# Fitting a nanobody to WcnW

A glutamate on a loop of the bacterial protein WcnW sits where the starting nanobody's CDR1 and CDR3 loops converge, each pairing an arginine with its negative charge. All structures and binding effects described here are computed predictions, not laboratory measurements.

Target sequence: MIMPLITVVMPAYNSSLFIEQAILSVLKQTYTKFELIVCDDSSTDNTMDIIERFSQLDPRVRVIKNKFFKGAAGARNSCLEMAKGEYICFLDSDDYWCENKLEIQLKFMLENNLDFCHTDYCMFIEDRAKVIKARNVINFDSLTYTCDIGCLTVMLRKSIIGVTRFPNLPKEDYAFWLLILKQGITAKKLNEVTAYYRKHKSSLSSNKIKEIYRQYYVLSKVTKYNLAKILIRLFAYICVALAKHKM

Starting binder: QVQLVETGGGLVQAGGSLRLSCAASGNNFRVVRMGWYRQAPGKQRELVAAILPGGFILYADSVQGRFTISRDNAKNAVYLQMNSLTPEDTAVYFCNALVYDRDGDGPDEEYWGQGTQVTVSS

Backbone model:
Amino acid sequence: MIMPLITVVMPAYNSSLFIEQAILSVLKQTYTKFELIVCDDSSTDNTMDIIERFSQLDPRVRVIKNKFFKGAAGARNSCLEMAKGEYICFLDSDDYWCENKLEIQLKFMLENNLDFCHTDYCMFIEDRAKVIKARNVINFDSLTYTCDIGCLTVMLRKSIIGVTRFPNLPKEDYAFWLLILKQGITAKKLNEVTAYYRKHKSSLSSNKIKEIYRQYYVLSKVTKYNLAKILIRLFAYICVALAKHKM
Amino acid sequence: QVQLVETGGGLVQAGGSLRLSCAASGNNFRVVRMGWYRQAPGKQRELVAAILPGGFILYADSVQGRFTISRDNAKNAVYLQMNSLTPEDTAVYFCNALVYDRDGDGPDEEYWGQGTQVTVSS
């Protein structure tokens, strides 16, 4: 049985409260042929001390510094430049995975000859939680209407990424998926919850007008659509956002 | 759909112990999160203990060290061992579960049990 290597990309910045859980959720995976690349983005707390301890305990954990622009996108790009895996996954340092995520997603991709897989995920804050469900099949055009691909759920074949990197834009993961799917690739969902997204109280106060502008900005930079097509997508985006009420 | 059945409530003397059980039953579902809440007369329902997604355990401050939550994934069951009970623990205890339907397209489903009365006499 061939066991392809998986690279797990983890950007880290001032994550001392949560990063141990994130790293442990990768190390406890039932699929063991992986490398975890943790890219520190100039943390000022104990984050680096924690990462370095894990790298000393497990040779699959590698630590690097961000060599691109500041932020998650630059940190993920630093990891991608070093990635040796045939498959790429992403996990932020404040989130975590279920123990069999890599195994079941890789199996699903191999059985269906897929290049791009995603799953459902659970969003939580304190004791409250909500399952976030994505569409089963997503292509470039359907993704321009709304982004329901959770970064922490994605497994990609490295070959389809090629030279594509996270752009220095707001909503960088959305922009990255659009660039990948623009090649004519289709993302396919494994109907499972494989990942747990931590929501912080500070994110509850986000400016909705600003998010609509960010959506417009990404579409205008990536799609080359005229204004009418973009406005239709923004209307759909707003409708989907309103339907995602209450946590 | 999914039903939650609580057992184990009752009357107990202060300082005593009780063990609550809750099992989820139904077809084609996966339990993502389970926990216990309680509601005393005239008060709002409050968290007692939960096993969060990914296996984290969260306790209310008032029960920390006295109560222990555990889970049997094979049975889709959650248990609450309650020790050193005081009259302030008197409440209806509700089992709560967040459930994932692999075939569903809609939002997640949250289920509540009927509740089981716990009464602690002084």

Every mutation is in the binder, and numbering is sequential along each chain.

## CDR2 and the flanking loops

In which direction do phenylalanine 56 to valine and leucine 58 to tyrosine push binding?

Prediction: Upward, and this mutant becomes the current lead. In CDR2, the smaller Val56 keeps target Tyr96 and trades Gln21 for Phe124. Tyr58 lies against target Glu126 as well as Asp127, while binder Val32 gains target Val131 and Tyr196. The new fit may outweigh losses elsewhere, including binder Tyr37's hydrogen bond to target Asp127.

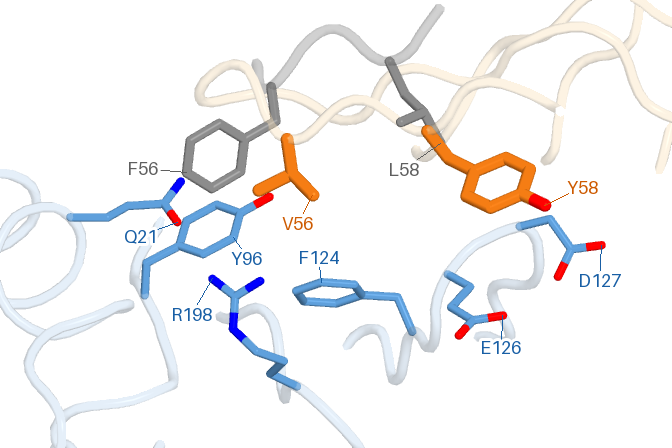
Phenylalanine 56 to valine and leucine 58 to tyrosine, old side chains gray and new orange, with target Tyr96, Phe124, Glu126 and Asp127 in blue. Only one of the repeated predictions is pictured each time, with dashes for its possible hydrogen bonds; the text counts only contacts that most of the models share.

Would a mutant with arginine 30 to asparagine and arginine 102 to tryptophan bind more weakly than the current lead, or more strongly?

Prediction: Far more weakly, most likely. These arginines, in CDR1 and CDR3, form salt bridges with target Glu192, which neutral replacements cannot do. That may explain the drop, but the mutant cannot be placed reliably on the target.

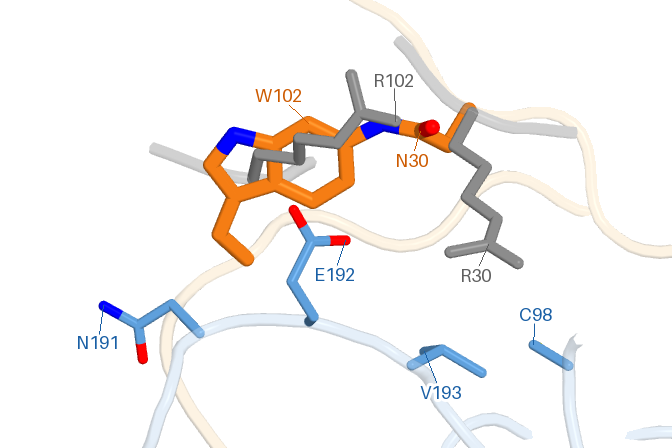
Arginine 30 to asparagine and arginine 102 to tryptophan, overlaid on the earlier pose near target Glu192 and Val193.

If we change valine 56 to leucine and tyrosine 100 to alanine, does the binder hold on any differently?

Prediction: Yes, it loses much of its hold. Binder Val56 rests on target Tyr96 and Phe124. CDR3's Tyr100 hydrogen-bonds to target Asp120 and nestles among Val131, Lys133 and Asn191 through Val193. Alanine cannot fill that space, a plausible cause, though leucine may contribute and the new arrangement is uncertain.

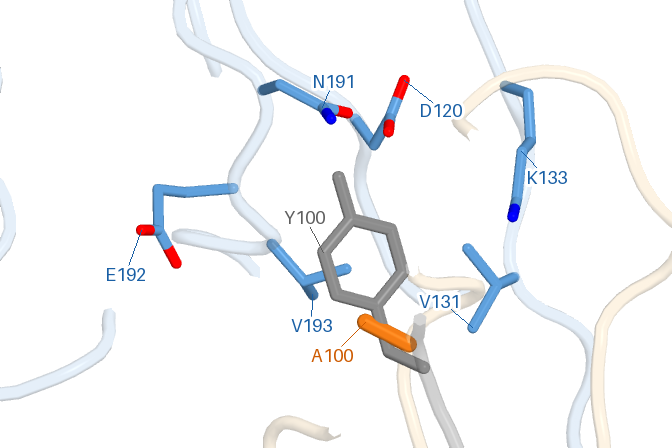
Tyrosine 100 to alanine among target Asp120, Val131, Lys133 and Glu192.

Which way do tyrosine 58 to histidine and leucine 98 to glycine move binding?

Prediction: Sharply downward. No dependable complex emerges. Histidine offers less surface than tyrosine to target Glu126 and Asp127, while glycine removes the side chain touching target Ala129 and may loosen CDR3.

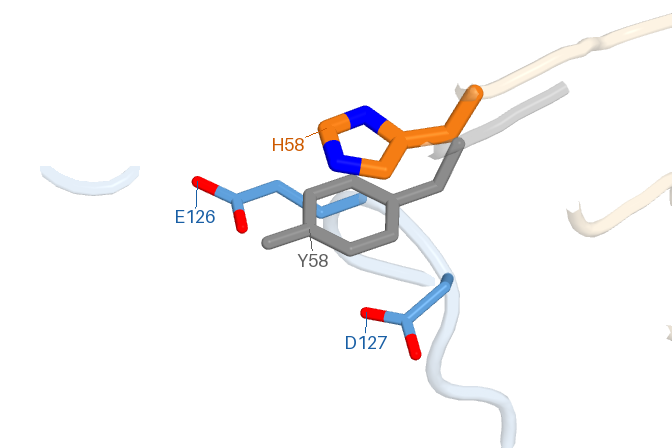
Tyrosine 58 to histidine beside target Glu126 and Asp127.

Would proline 53 to valine with glycine 54 to phenylalanine make binding weaker or stronger?

Prediction: Weaker, most likely. In CDR2, Phe54 settles against target Tyr96, Cys98 and Tyr196, but Val53 only grazes Tyr196, where proline rests firmly. The loop's backbone hydrogen bonds to target Tyr96 and Gln21 disappear, and the added bulk apparently fails to compensate.

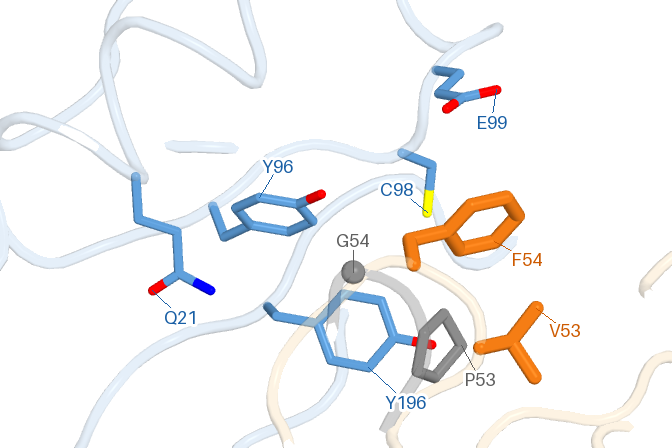
Proline 53 to valine and glycine 54 to phenylalanine near target Gln21, Tyr96, Cys98 and Tyr196.

Does the grip change with arginine 30 to leucine, arginine 33 to valine and leucine 98 to aspartate?

Prediction: Yes, it weakens greatly, leaving no trustworthy placement. The CDR1 mutations remove the groups that pair with target Glu192 and hydrogen-bond to the Val193 and Asp127 backbones. Asp98 would put a charge beside the target's nonpolar Ala129. Any of these could hurt.

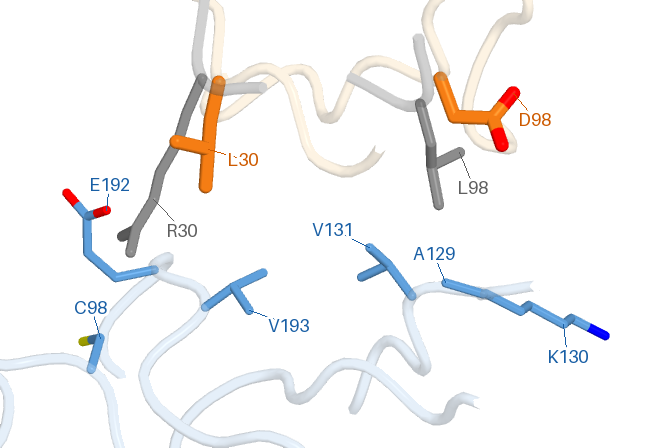
Arginine 30 to leucine and leucine 98 to aspartate, with target Ala129, Val131, Glu192 and Val193.

## Around the target's strands

Where do proline 53 to aspartate, arginine 102 to tyrosine and proline 107 to aspartate take binding?

Prediction: Upward, and all three carry forward. Asp53 keeps proline's backbone bond to target Tyr96 and its contact with Tyr196. Tyr102 stays against target Glu192, replacing the salt bridge with a hydrogen bond, so a positive charge seems dispensable here. CDR3 position 107 has no lasting target contact before or after. The contacts do not clearly explain the gain.

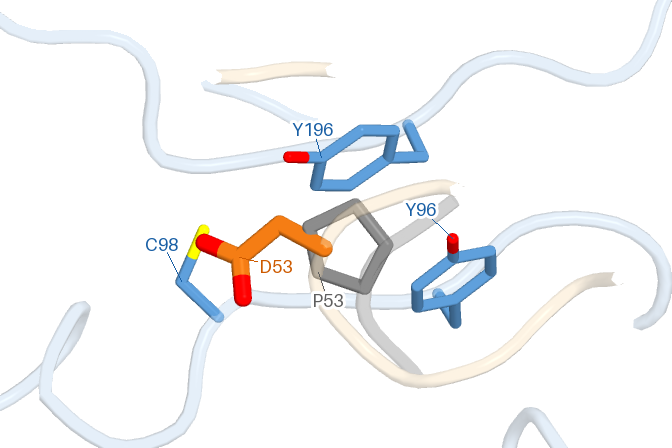
Proline 53 to aspartate beside target Tyr96, Cys98 and Tyr196.

Would a mutant with valine 32 to isoleucine and glutamate 109 to aspartate be weaker or stronger than the current lead?

Prediction: Stronger, most likely, and it takes over as the current lead. CDR1's Ile32 keeps target Cys122 and exchanges Tyr196 for Val193, a suitably nonpolar partner. CDR3's Asp109 forms a salt bridge with target Lys133, whereas glutamate has no steady partner. Either could help.

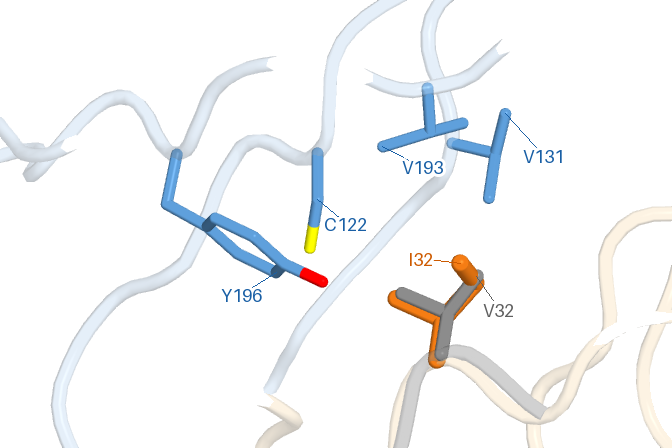
Valine 32 to isoleucine among target Cys122, Val131, Val193 and Tyr196.

If we change isoleucine 32 to phenylalanine and aspartate 105 to isoleucine, is the hold any different?

Prediction: Yes, it is far looser. The ring may be too large for the space by target Cys122 and Val193, though no reliable structure confirms this. CDR3 also loses Asp105, which only brushes target Lys133 but complements its charge.

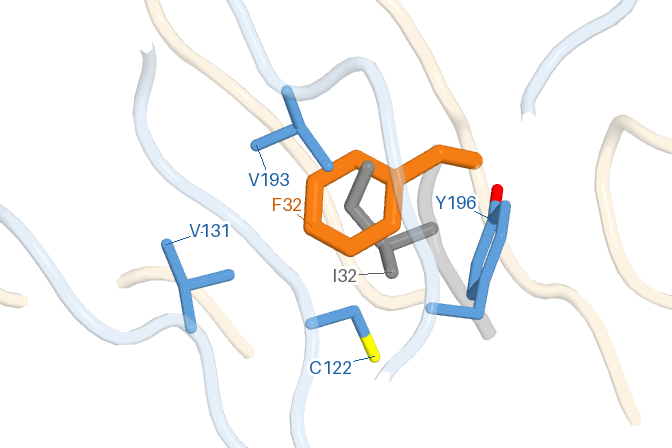
Isoleucine 32 to phenylalanine near target Cys122 and Val193.

## The target's tyrosines and acidic loop

In which direction do arginine 33 to lysine and glycine 54 to serine push binding?

Prediction: Upward, and both join the current lead. Lys33 preserves the hydrogen bond to target Asp127's backbone, while binder Tyr37 and Ala50 gain contact with that residue. Where glycine hardly reaches the target, Ser54 hydrogen-bonds to its Tyr96 and touches Tyr196. These gains may outweigh losses at neighbouring binder Leu52 and Asp53.

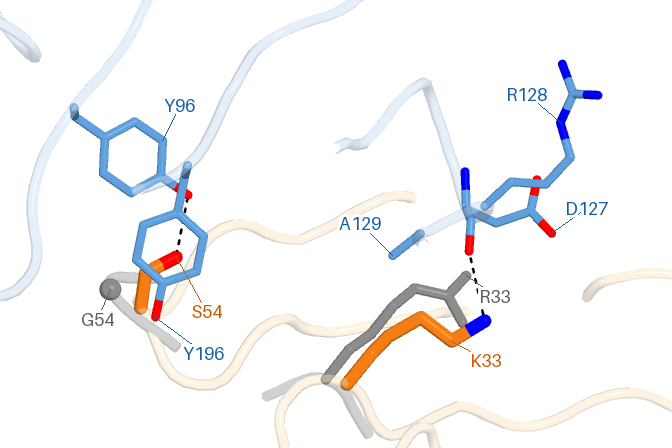
Arginine 33 to lysine and glycine 54 to serine, with target Tyr96, Asp127 and Tyr196.

Would serine 54 to aspartate with tyrosine 100 to phenylalanine weaken binding or strengthen it?

Prediction: Weaken it greatly, most likely. Phe100 keeps most of tyrosine's packing but, lacking the hydroxyl, loses the hydrogen bonds to target Asp120 and the Glu192 backbone. Asp54 still bonds to target Tyr96 but leaves Tyr196. Neither mutation can be blamed alone.

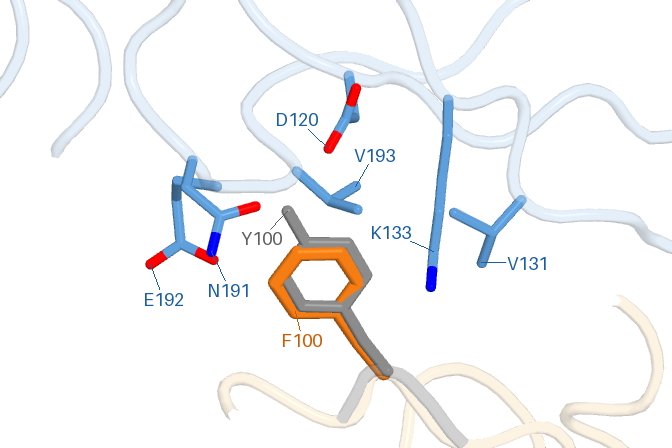
Tyrosine 100 to phenylalanine among target Asp120, Val131, Lys133 and Glu192.

Does the binder hold on differently with serine 54 to aspartate and tyrosine 58 to arginine?

Prediction: Yes, much less well, although Arg58 keeps tyrosine's contacts and adds a salt bridge to target Glu126. Asp54 again leaves target Tyr196, and binder Arg30, Ala50 and Leu52 lose contacts. Aspartate's presence in both this mutant and the previous one suggests, without proving, that it suits position 54 poorly.

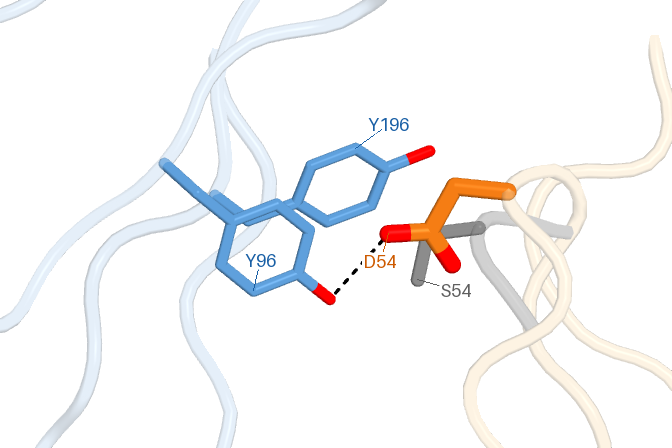
Serine 54 to aspartate beside target Tyr96 and Tyr196.

Which way do aspartate 53 to isoleucine and glycine 106 to glutamate send binding?

Prediction: Steeply downward. Ile53 cannot make aspartate's hydrogen bond to target Tyr196, and binder Arg30 loses its bond there too. CDR3 position 106 merely skims target Lys133 either way. As with valine earlier, a branched nonpolar residue may fit position 53 badly.

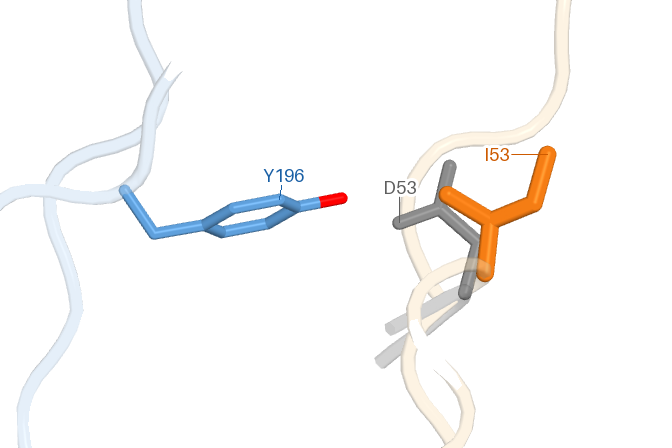
Aspartate 53 to isoleucine beside target Tyr196.

Would lysine 33 to aspartate with aspartate 107 to glutamate give a weaker or stronger binder than the current lead?

Prediction: Far weaker, most likely, and its position on the target is unresolved. Aspartate cannot donate lysine's hydrogen bond to target Asp127's backbone and may be repelled by that acidic loop. Binder Asp107 has no regular contact to lose, making position 33 the likelier cause.

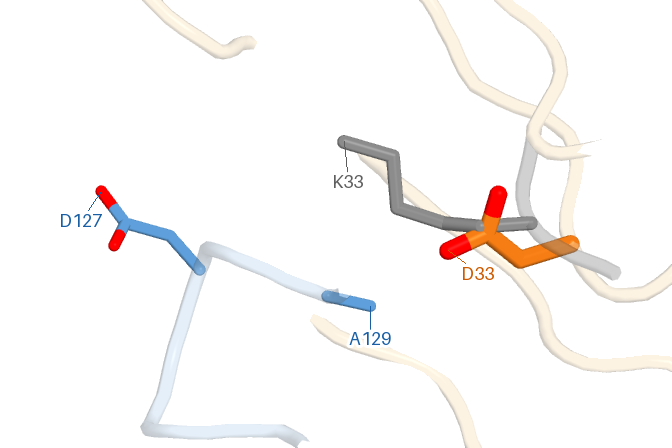
Lysine 33 to aspartate near target Asp127 and Ala129.

## The whole interface

The best design is the lead that gains Lys33 and Ser54, on top of Ile32, Asp53, Val56, Tyr58, Tyr102, Asp107 and Asp109. It is predicted to bind far better than the starting nanobody.

Final binder: QVQLVETGGGLVQAGGSLRLSCAASGNNFRVIKMGWYRQAPGKQRELVAAILDSGVIYYADSVQGRFTISRDNAKNAVYLQMNSLTPEDTAVYFCNALVYDYDGDGDDDEYWGQGTQVTVSS

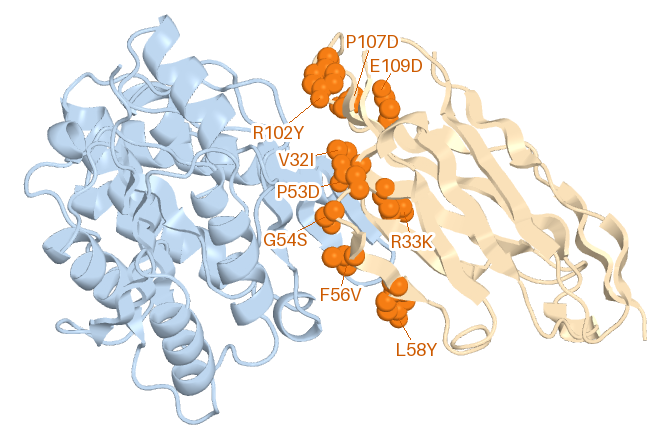
The final complex, with the target pale blue, the binder pale orange and side chains that differ from the start as orange spheres.

The predictions favor a binder whose Tyr100 reaches target Asp120, with Arg30 and Tyr102 engaging target Glu192. Medium-sized nonpolar residues, Ile32 and Leu98, suit the target's strands. The loop around target Asp127 favors a positive hydrogen-bond donor at binder position 33 and tyrosine at 58. Target Tyr96 and Tyr196 pair well with a compact CDR2 carrying Asp53, Ser54 and Val56.

Because the mutations come in groups, advice on single positions remains an inference. In the binder, the predictions argue against removing Arg30's charge, Leu98's packing or Tyr100's hydroxyl. They also disfavor phenylalanine at 32 or 54, valine or isoleucine at 53, and aspartate at 33 or 54.